# Nanobody variants against a Chloroflexota UPF0102 protein

The target was the UPF0102 protein DCC54_13245 from Chloroflexota: MRTQQRVGRWGEQAAAEYLEKKGCQILERNFRAERGEVDIIARQDNVLIFVEVKARSSNRYGYPEYSVSPQKRRRLLSAAEKYVLAHPEFSAWRVDVIAVEGETGEAKIVHFENTVEEGSGE

The starting binder was this nanobody (VHH): QVQLQESGGGLVQAGGSLRLSCTTSGFISSVLMYSWFRQAPGEEREFVGRILTSDDSTRYADSVKGRFTISRDNAKNTFYLQMNSLKTEDTAVYYCAALDRGRSGAYWGQGTQVTVSS

This is the structural model for those sequences.
């Protein structure tokens, strides 16, 4: 019914609140460019932080959530590049992954900083 | 990696002009833009302007619009900041920077001092 949409929306909201508690300012959510998208764009001081949010309902396989596919990496970096070029006042940027574990009402956040960079796609 | 080195800083009277240079070297083929920033003592580093490598389009901070101009000379791997109508509040260390497609942050020069006296 609304379970999958609630988990996705809930997971992104949990990540945004986590980032705000760490002192980040949320600039945009669900930013879309022609060749990619970013779940959350935040700033901390003069640093832009582009965040991919991964939400899981439970720990079924113990698979680490910090990696993204080569295609997803390209899409994230493409969207981040477009935003950075439009906002040159920022002195640095990075791409992070936030994994949200748990069910509605209980969120466990694992934050992987600077884990998405352009390079070999293997 | 990209290395950058500023030059051309110095002491100049208010109303005067100065041209800064930033010489670039290393693997610069994927640089998307070159920028100038400045930092006065006790303040945060402030954006001054940038030039895109794709079409040489420029953008400037409001505080310097109409007074400062950025240009490039690709044959010399150098870009410039022409500063006219200088004011005492332009006094700062000026840094050049390069944003590379494969790098999540910018490469920075070491800075050059500009001092504007009344």
């Amino acid at each position: 019914m609304r379970t999958q949409q609630r988990v996705g929306r809930w997971g992104e909201q949990a990540a945004a609140e986590y980032l705000e508690k760490k002192g980040c300012q949320i600039l945009e959510r669900n930013f879309r460019a022609e060749r990619g998208e970013v779940d959350i764009i935040a700033r901390q001081d003069n640093v832009l932080i582009f965040v991919e949010v991964k939400a899981r309902s439970s720990n079924r396989y113990g698979y680490p959530e910090y990696s993204v596919s080569p295609q997803k990496r390209r899409r994230l970096l493409s969207a981040a590049e477009k935003y950075v070029l439009a906002h040159p006042e920022f002195s640095a940027w990075r791409v992070d992954v936030i994994a949200v574990e748990g069910e509605t009402g209980e969120a466990k956040i694992v934050h992987f900083e600077n884990t998405v960079e352009e390079g070999s796609g293997e | 990696q990209v290395q950058l080195q500023e030059s051309g800083g110095g002491l100049v009277q208010a109303g005067g002009s100065l041209r800064l240079s930033c010489t670039t070297s290393g693997f610069i083929s994927s640089v998307l833009m070159y920028s100038w920033f400045r930092q006065a003592p006790g303040e945060e580093r402030e954006f001054v302007g940038r030039i895109l490598t794709s079409d040489d389009s420029t953008r400037y901070a409001d505080s310097v619009k109409g007074r400062f101009t950025i240009s490039r000379d690709n044959a010399k791997n150098t870009f410039y900041l022409q500063m006219n109508s200088l004011k005492t509040e332009d006094t700062a260390v000026y840094y050049c920077a390069a944003l590379d497609r494969g790098r999540s942050g910018a490469y920075w020069g070491q800075g050059t001092q500009v001092t504007v006296s009344s």

The site spanned a target helix carrying Glu81, Val84 and Leu85, a loop around Pro88, and a strand containing Trp93. The nanobody's CDR1 loop lay against the helix, CDR2 and the framework surrounded the target loop, and CDR3 reached both helix and strand. Residues are numbered sequentially along each chain, not by an antibody scheme.

Every structure and binding verdict here was computed, not measured. Each variant was built from and compared with the baseline, the best design up to that point.

## 1. Gly105Trp + Ala106Leu

In CDR3, Gly105 grazed target Ala92 and Trp93, and Ala106 grazed target Ser91. The variant was predicted to bind better and became the baseline. Leu106 rested against Ser91, their backbones hydrogen-bonded, while Trp105 made only light contact. That suggests leucine helped seat the loop, though neither replacement was tested alone.

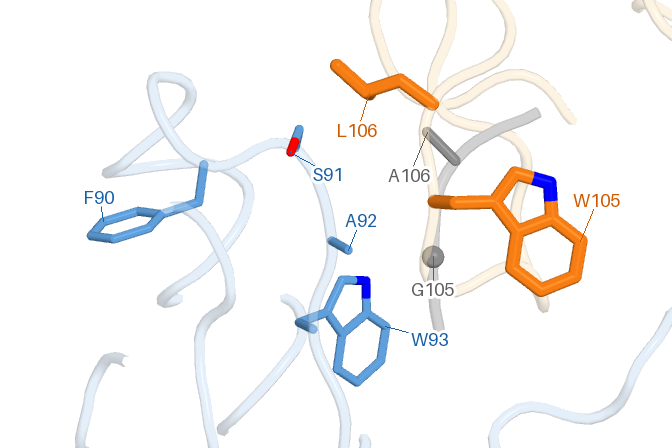
Gly105Trp + Ala106Leu near target Ser91 and Trp93, with old side chains gray, new ones orange and target residues blue. Each close-up shows one of several predicted models, with close polar atoms joined by dashes; the discussion ignores those that don't recur across predictions.

## 2. Arg50Lys + Gly102Thr

Arg50 of CDR2 lay against target Pro88, and Gly102 of CDR3 brushed target Glu118 and Gly119. The pair came out far behind in the prediction. No reliable bound arrangement emerged, so contacts could not show which replacement was responsible.

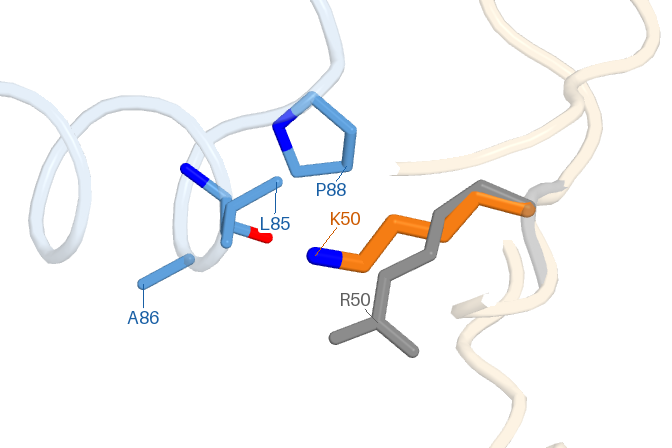
Arg50Lys, overlaid on the baseline pose, beside target Leu85, Ala86 and Pro88.

## 3. Arg101His + Arg103Tyr

Binder Arg101 formed a salt bridge with target Glu81, while Arg103 skimmed target Trp93, Glu118 and Gly119. These replacements were predicted to weaken binding greatly. His101 hydrogen-bonded to Glu81, and Tyr103 only grazed Trp93. Removing both positive charges beside an acidic surface may have been costly.

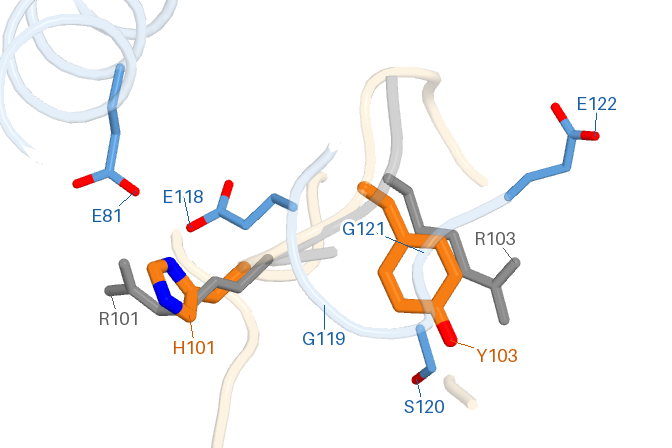
Arg101His + Arg103Tyr with target Glu81, Glu118 and Gly119.

## 4. Arg50Phe + Leu106Tyr

Binder Arg50 leaned on target Pro88, and Leu106 held its backbone hydrogen bond to target Ser91. By the model, this variant was much less likely to bind. Both rings kept those neighbors, but the Ser91 bond disappeared and binder Met33 left Pro88. The bulky rings may have shifted the fit more than a new bond from binder Gly102 to target Glu81 could offset.

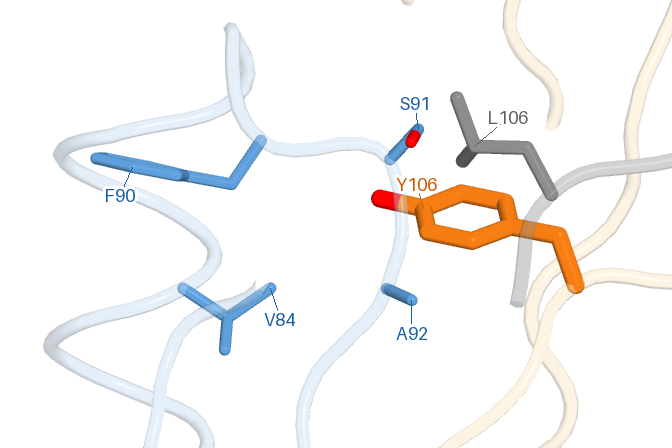
Leu106Tyr among target Val84, Phe90, Ser91 and Ala92.

## 5. Gly102Ile + Leu106Ser

Binder Gly102 sat at the fringe of target Glu118 and Gly119, while Leu106 was bonded to target Ser91. Predicted binding was far worse. Ile102 scarcely reached Glu118, and Ser106 lost both the close fit and the backbone bond with Ser91. Small, polar serine perhaps could not hold the backbone in place, although stiffening position 102 could also have hurt.

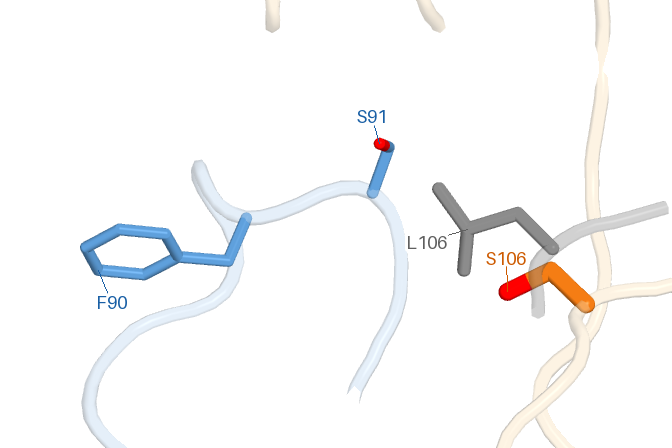
Leu106Ser beside target Phe90 and Ser91.

## 6. Ile28Thr + Trp105Phe

Ile28 in CDR1 had no lasting contact with the target, and binder Trp105 only brushed target Ser91 and Ala92. The prediction was about level, so the baseline stayed. Thr28 remained unengaged and Phe105 grazed target Ser91 and Trp93, suggesting that tryptophan offered nothing special here.

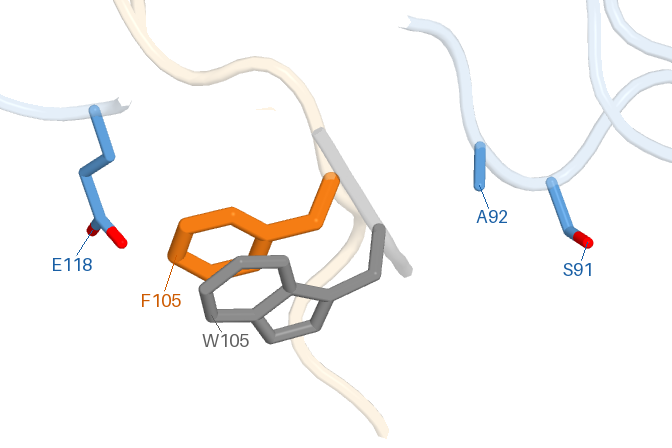
Trp105Phe near target Ser91, Ala92 and Glu118.

## 7. Arg101Val + Leu106Ser

Binder Arg101 supplied the salt bridge to target Glu81, and Leu106 the backbone bond to target Ser91. The variant fell far behind in the prediction. Its placement was too uncertain to read contacts from, though it shared Leu106Ser with the similarly poor variant 5.

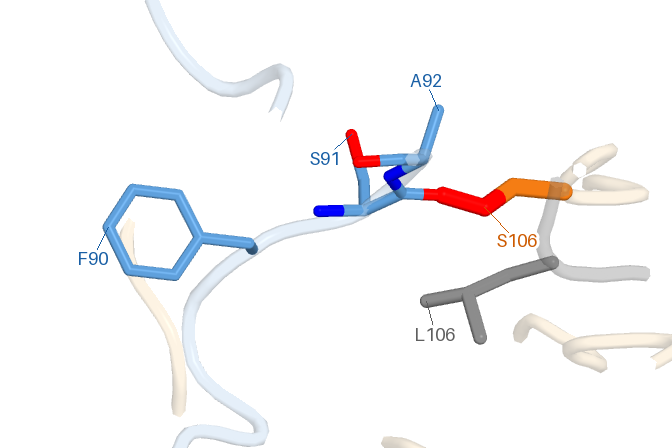
Leu106Ser with target Phe90, Ser91 and Ala92.

## 8. Asp100Ala

Asp100 in CDR3 had no consistent partner on the target. Predicted binding hardly changed, and the replacement was not kept. Alanine found no partner either, so the acidic side chain seemed dispensable.

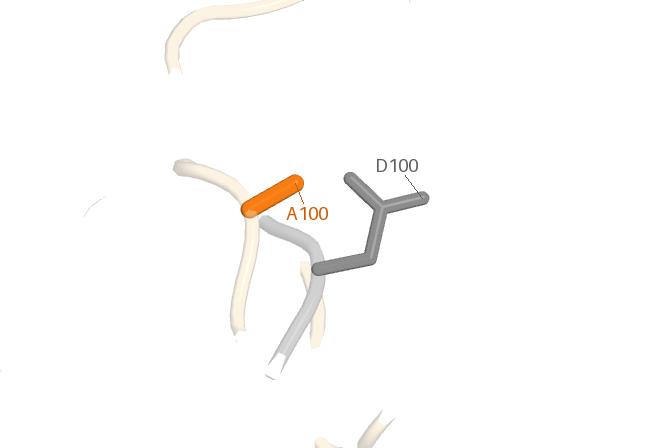
Asp100Ala, with no target residue near enough to draw.

## 9. Ser104Met + Trp105Gly

Binder Ser104 lay against target Trp93, backbone bonded to backbone, while Trp105 skimmed target Ser91 and Ala92. This pair came out ahead in the prediction and was carried forward.

Met104 gave up that bond but spread across target Leu77, Trp93, Arg94, Val95 and Glu118. The restored Gly105 grazed Trp93, and the backbone of binder Gly102 bonded to target Glu81. Long, flexible methionine plausibly covered nonpolar surface beyond serine's reach, with glycine perhaps letting the loop adjust.

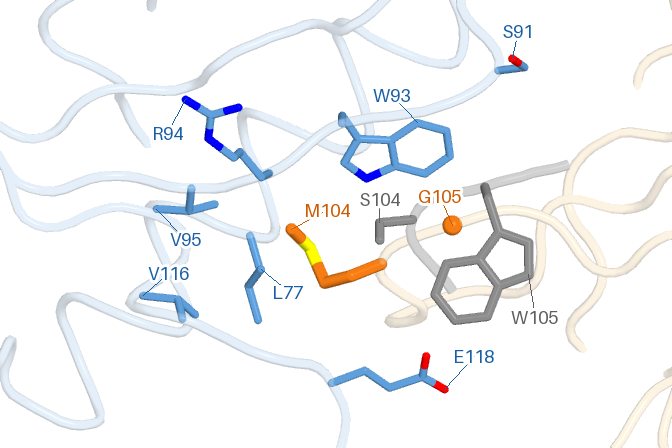
Ser104Met + Trp105Gly with target Leu77, Trp93, Arg94 and Val95.

## 10. Asp100Ala + Met104Leu

Binder Asp100 still lacked a steady partner, while Met104 covered the patch around target Trp93. The variant was predicted to bind about as well, leaving the baseline unchanged. Ala100 brushed target Glu81, and Leu104 kept methionine's neighbors except Arg94. In this setting, another hydrophobic side chain apparently sufficed.

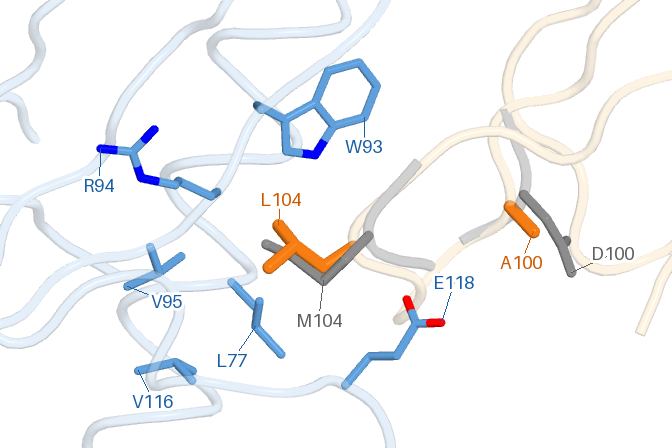
Asp100Ala + Met104Leu with target Leu77, Trp93, Val95 and Glu118.

## 11. Leu99Val

Leu99 in CDR3 now rested on target Leu85 and Trp93. Shortening it was predicted to strengthen binding, and Val99 joined the baseline.

Valine sat against target Val84, binder Phe37 reached target Phe90, and binder Gly105 gained a backbone hydrogen bond to Trp93. Meanwhile, binder Arg101 lost its salt bridge, and Leu106 eased off target Ser91 and Trp93. The smaller side chain may have let CDR3 settle along the target strand.

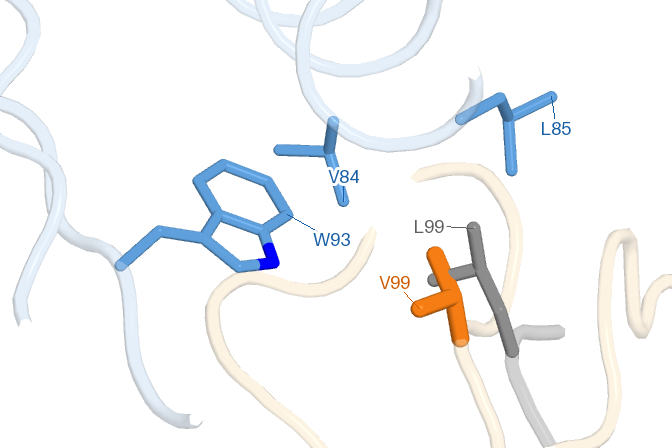
Leu99Val beside target Val84, Leu85 and Trp93.

## 12. Asp100His + Arg101Glu

Both binder residues now made only glancing contact with target Glu81. The variant was about as likely to bind, by the model, and was not adopted. His100 stayed marginal, while Glu101 put a negative charge near Glu81. Tolerance of that reversal suggests the charge at 101 mattered little in this baseline.

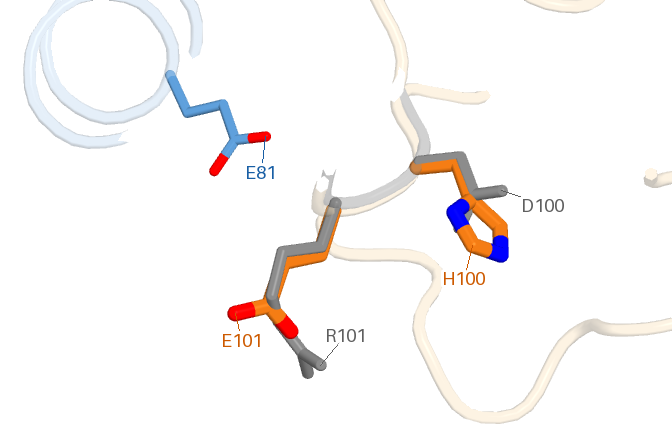
Asp100His + Arg101Glu near target Glu81.

## 13. Gly105Pro

Binder Gly105 was hydrogen-bonded through its backbone to target Trp93. With proline, the nanobody was predicted to bind far worse. That bonding vanished, as did binder Gly102's bond to target Glu81, and Met104 slipped off target Arg94 and Val95. Proline lacks a backbone NH and restricts the chain's shape, which probably disrupted pairing with the strand.

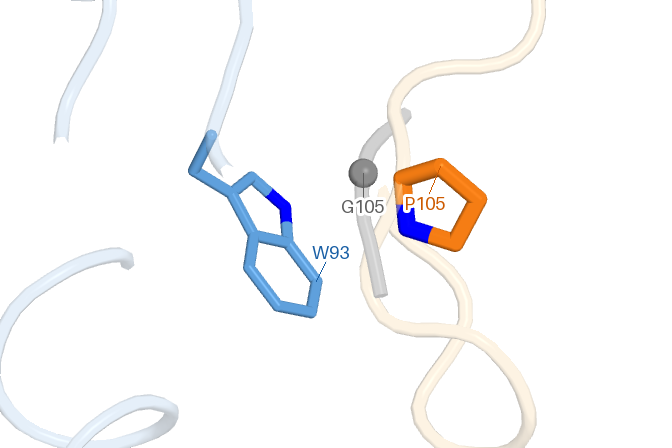
Gly105Pro beside target Trp93.

## 14. Met104Leu + Gly105Phe

Binder Met104 contacted target Trp93, Arg94, Val95 and Val116, and Gly105 bonded to Trp93. The variant came out behind in the prediction. Leu104 shifted toward target Ala80 and Glu81 and made its own backbone bond to Trp93, while Phe105 had no stable contact. The loop seemed to have traded away part of its hold on the strand.

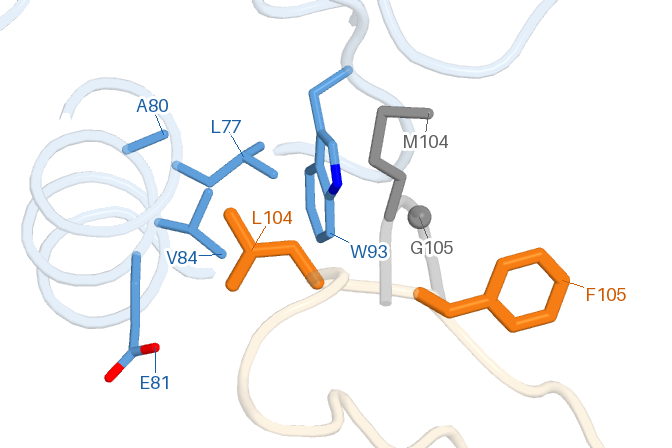
Met104Leu + Gly105Phe near target Ala80, Glu81 and Trp93, with the old binder overlaid on the new pose.

## 15. Gly105Ser + Leu106Ile

Binder Gly105 paired with target Trp93, and Leu106 lay on target Ala92. The model rated this variant much less likely to bind. Ile106 contacted target Ser91 and Ala92, and binder Arg101 regained its salt bridge, but Ser105 lost the bonding to Trp93. That pairing may need a backbone shape easiest for glycine, though isoleucine could share the blame.

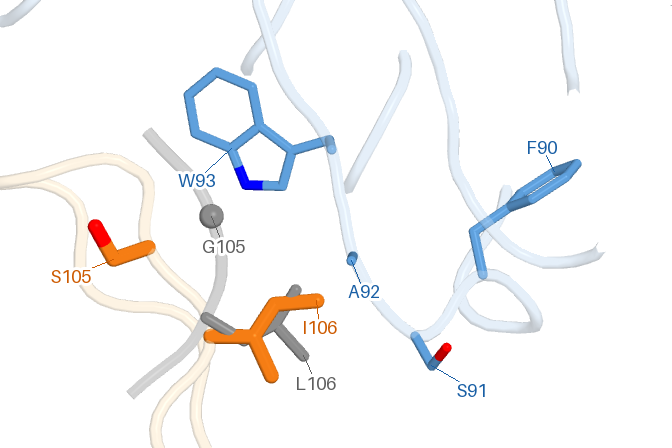
Gly105Ser + Leu106Ile along target Phe90 through Trp93.

## 16. Leu32Arg

Leu32 in CDR1 nestled against target Glu81 and Leu85. Arginine was predicted to weaken binding. It kept both neighbors and added a salt bridge to Glu81, but binder Gly102 lost its backbone bond to that residue. The new charge pair may have displaced a more useful interaction.

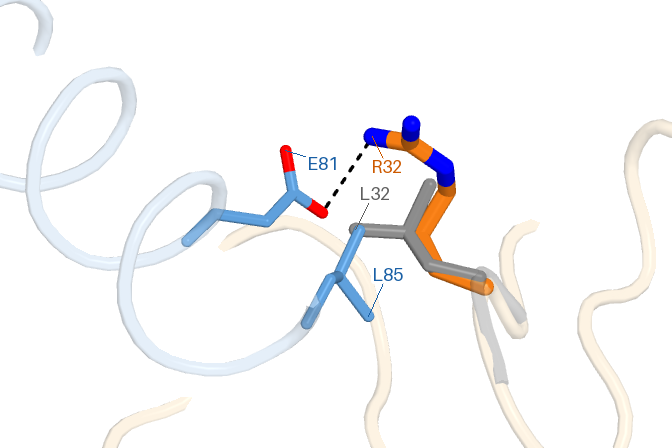
Leu32Arg beside target Glu81 and Leu85.

## 17. Met104Leu

Binder Met104 stretched over target Trp93, Arg94, Val95 and Val116. Leucine alone put the design far behind in the prediction. It contacted target Leu77, Glu81 and Trp93, bonding to the last, while binder Gly102 and Gly105 lost backbone bonds. Binder Arg101's restored salt bridge did not compensate.

Leucine had been tolerated in variant 10, alongside Leu99 and Ala100, so its branched shape perhaps suited the Val99 loop less. The contacts did not explain why variant 14 suffered less.

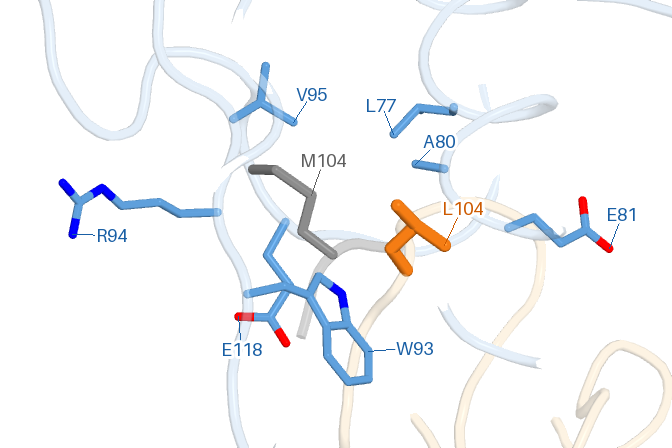
Met104Leu among target Leu77, Glu81, Trp93, Arg94 and Val95.

## 18. Arg103His

Binder Arg103 lay against target Glu118 and formed a salt bridge with it. The prediction was essentially a tie, and the baseline stood. Histidine kept the contact without the bridge, suggesting that this charge pair added little.

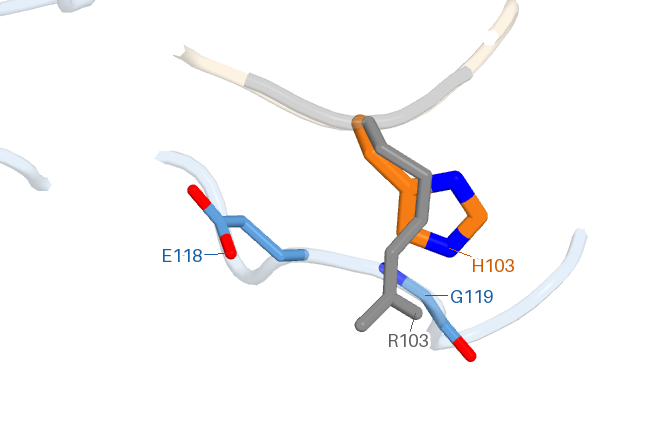
Arg103His near target Glu118 and Gly119.

## The best design and what the predictions favor

Variant 11 ranked highest, differing from the start by Leu99Val + Ser104Met + Ala106Leu. It was predicted to bind far better than the start, with a confidently modelled interface.

Its sequence was: QVQLQESGGGLVQAGGSLRLSCTTSGFISSVLMYSWFRQAPGEEREFVGRILTSDDSTRYADSVKGRFTISRDNAKNTFYLQMNSLKTEDTAVYYCAAVDRGRMGLYWGQGTQVTVSS

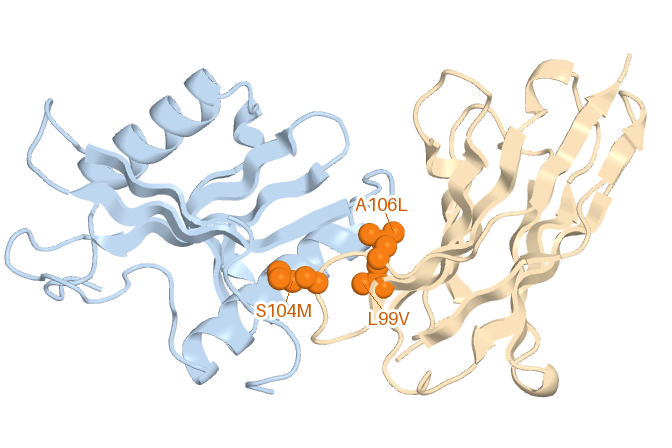
The final complex, with the target pale blue, the binder pale orange and side chains that differ from the start as orange spheres.

The predictions favored a CDR3 lying along the target strand: compact, hydrophobic valine at 99 against target Val84, flexible methionine at 104 across target Trp93 to Val95, and glycine at 105 pairing with Trp93's backbone. Leucine was preferred at 106, although it was never changed alone.

Around that loop, binder Leu32 and Met33 covered target Leu85, while binder Phe37, Phe47, Arg50, Arg59 and Trp108 enclosed the target loop from Pro88 to Ser91. Most of these were never varied.

In the final setting, the predictions argued against leucine at 104, arginine at 32 and giving up glycine at 105. Variants replacing Arg50 or Gly102 also fared poorly, though always with a second change. Salt bridges were an unreliable guide, and the model generally favored keeping backbone hydrogen bonds and a close nonpolar fit over gaining a charge pair.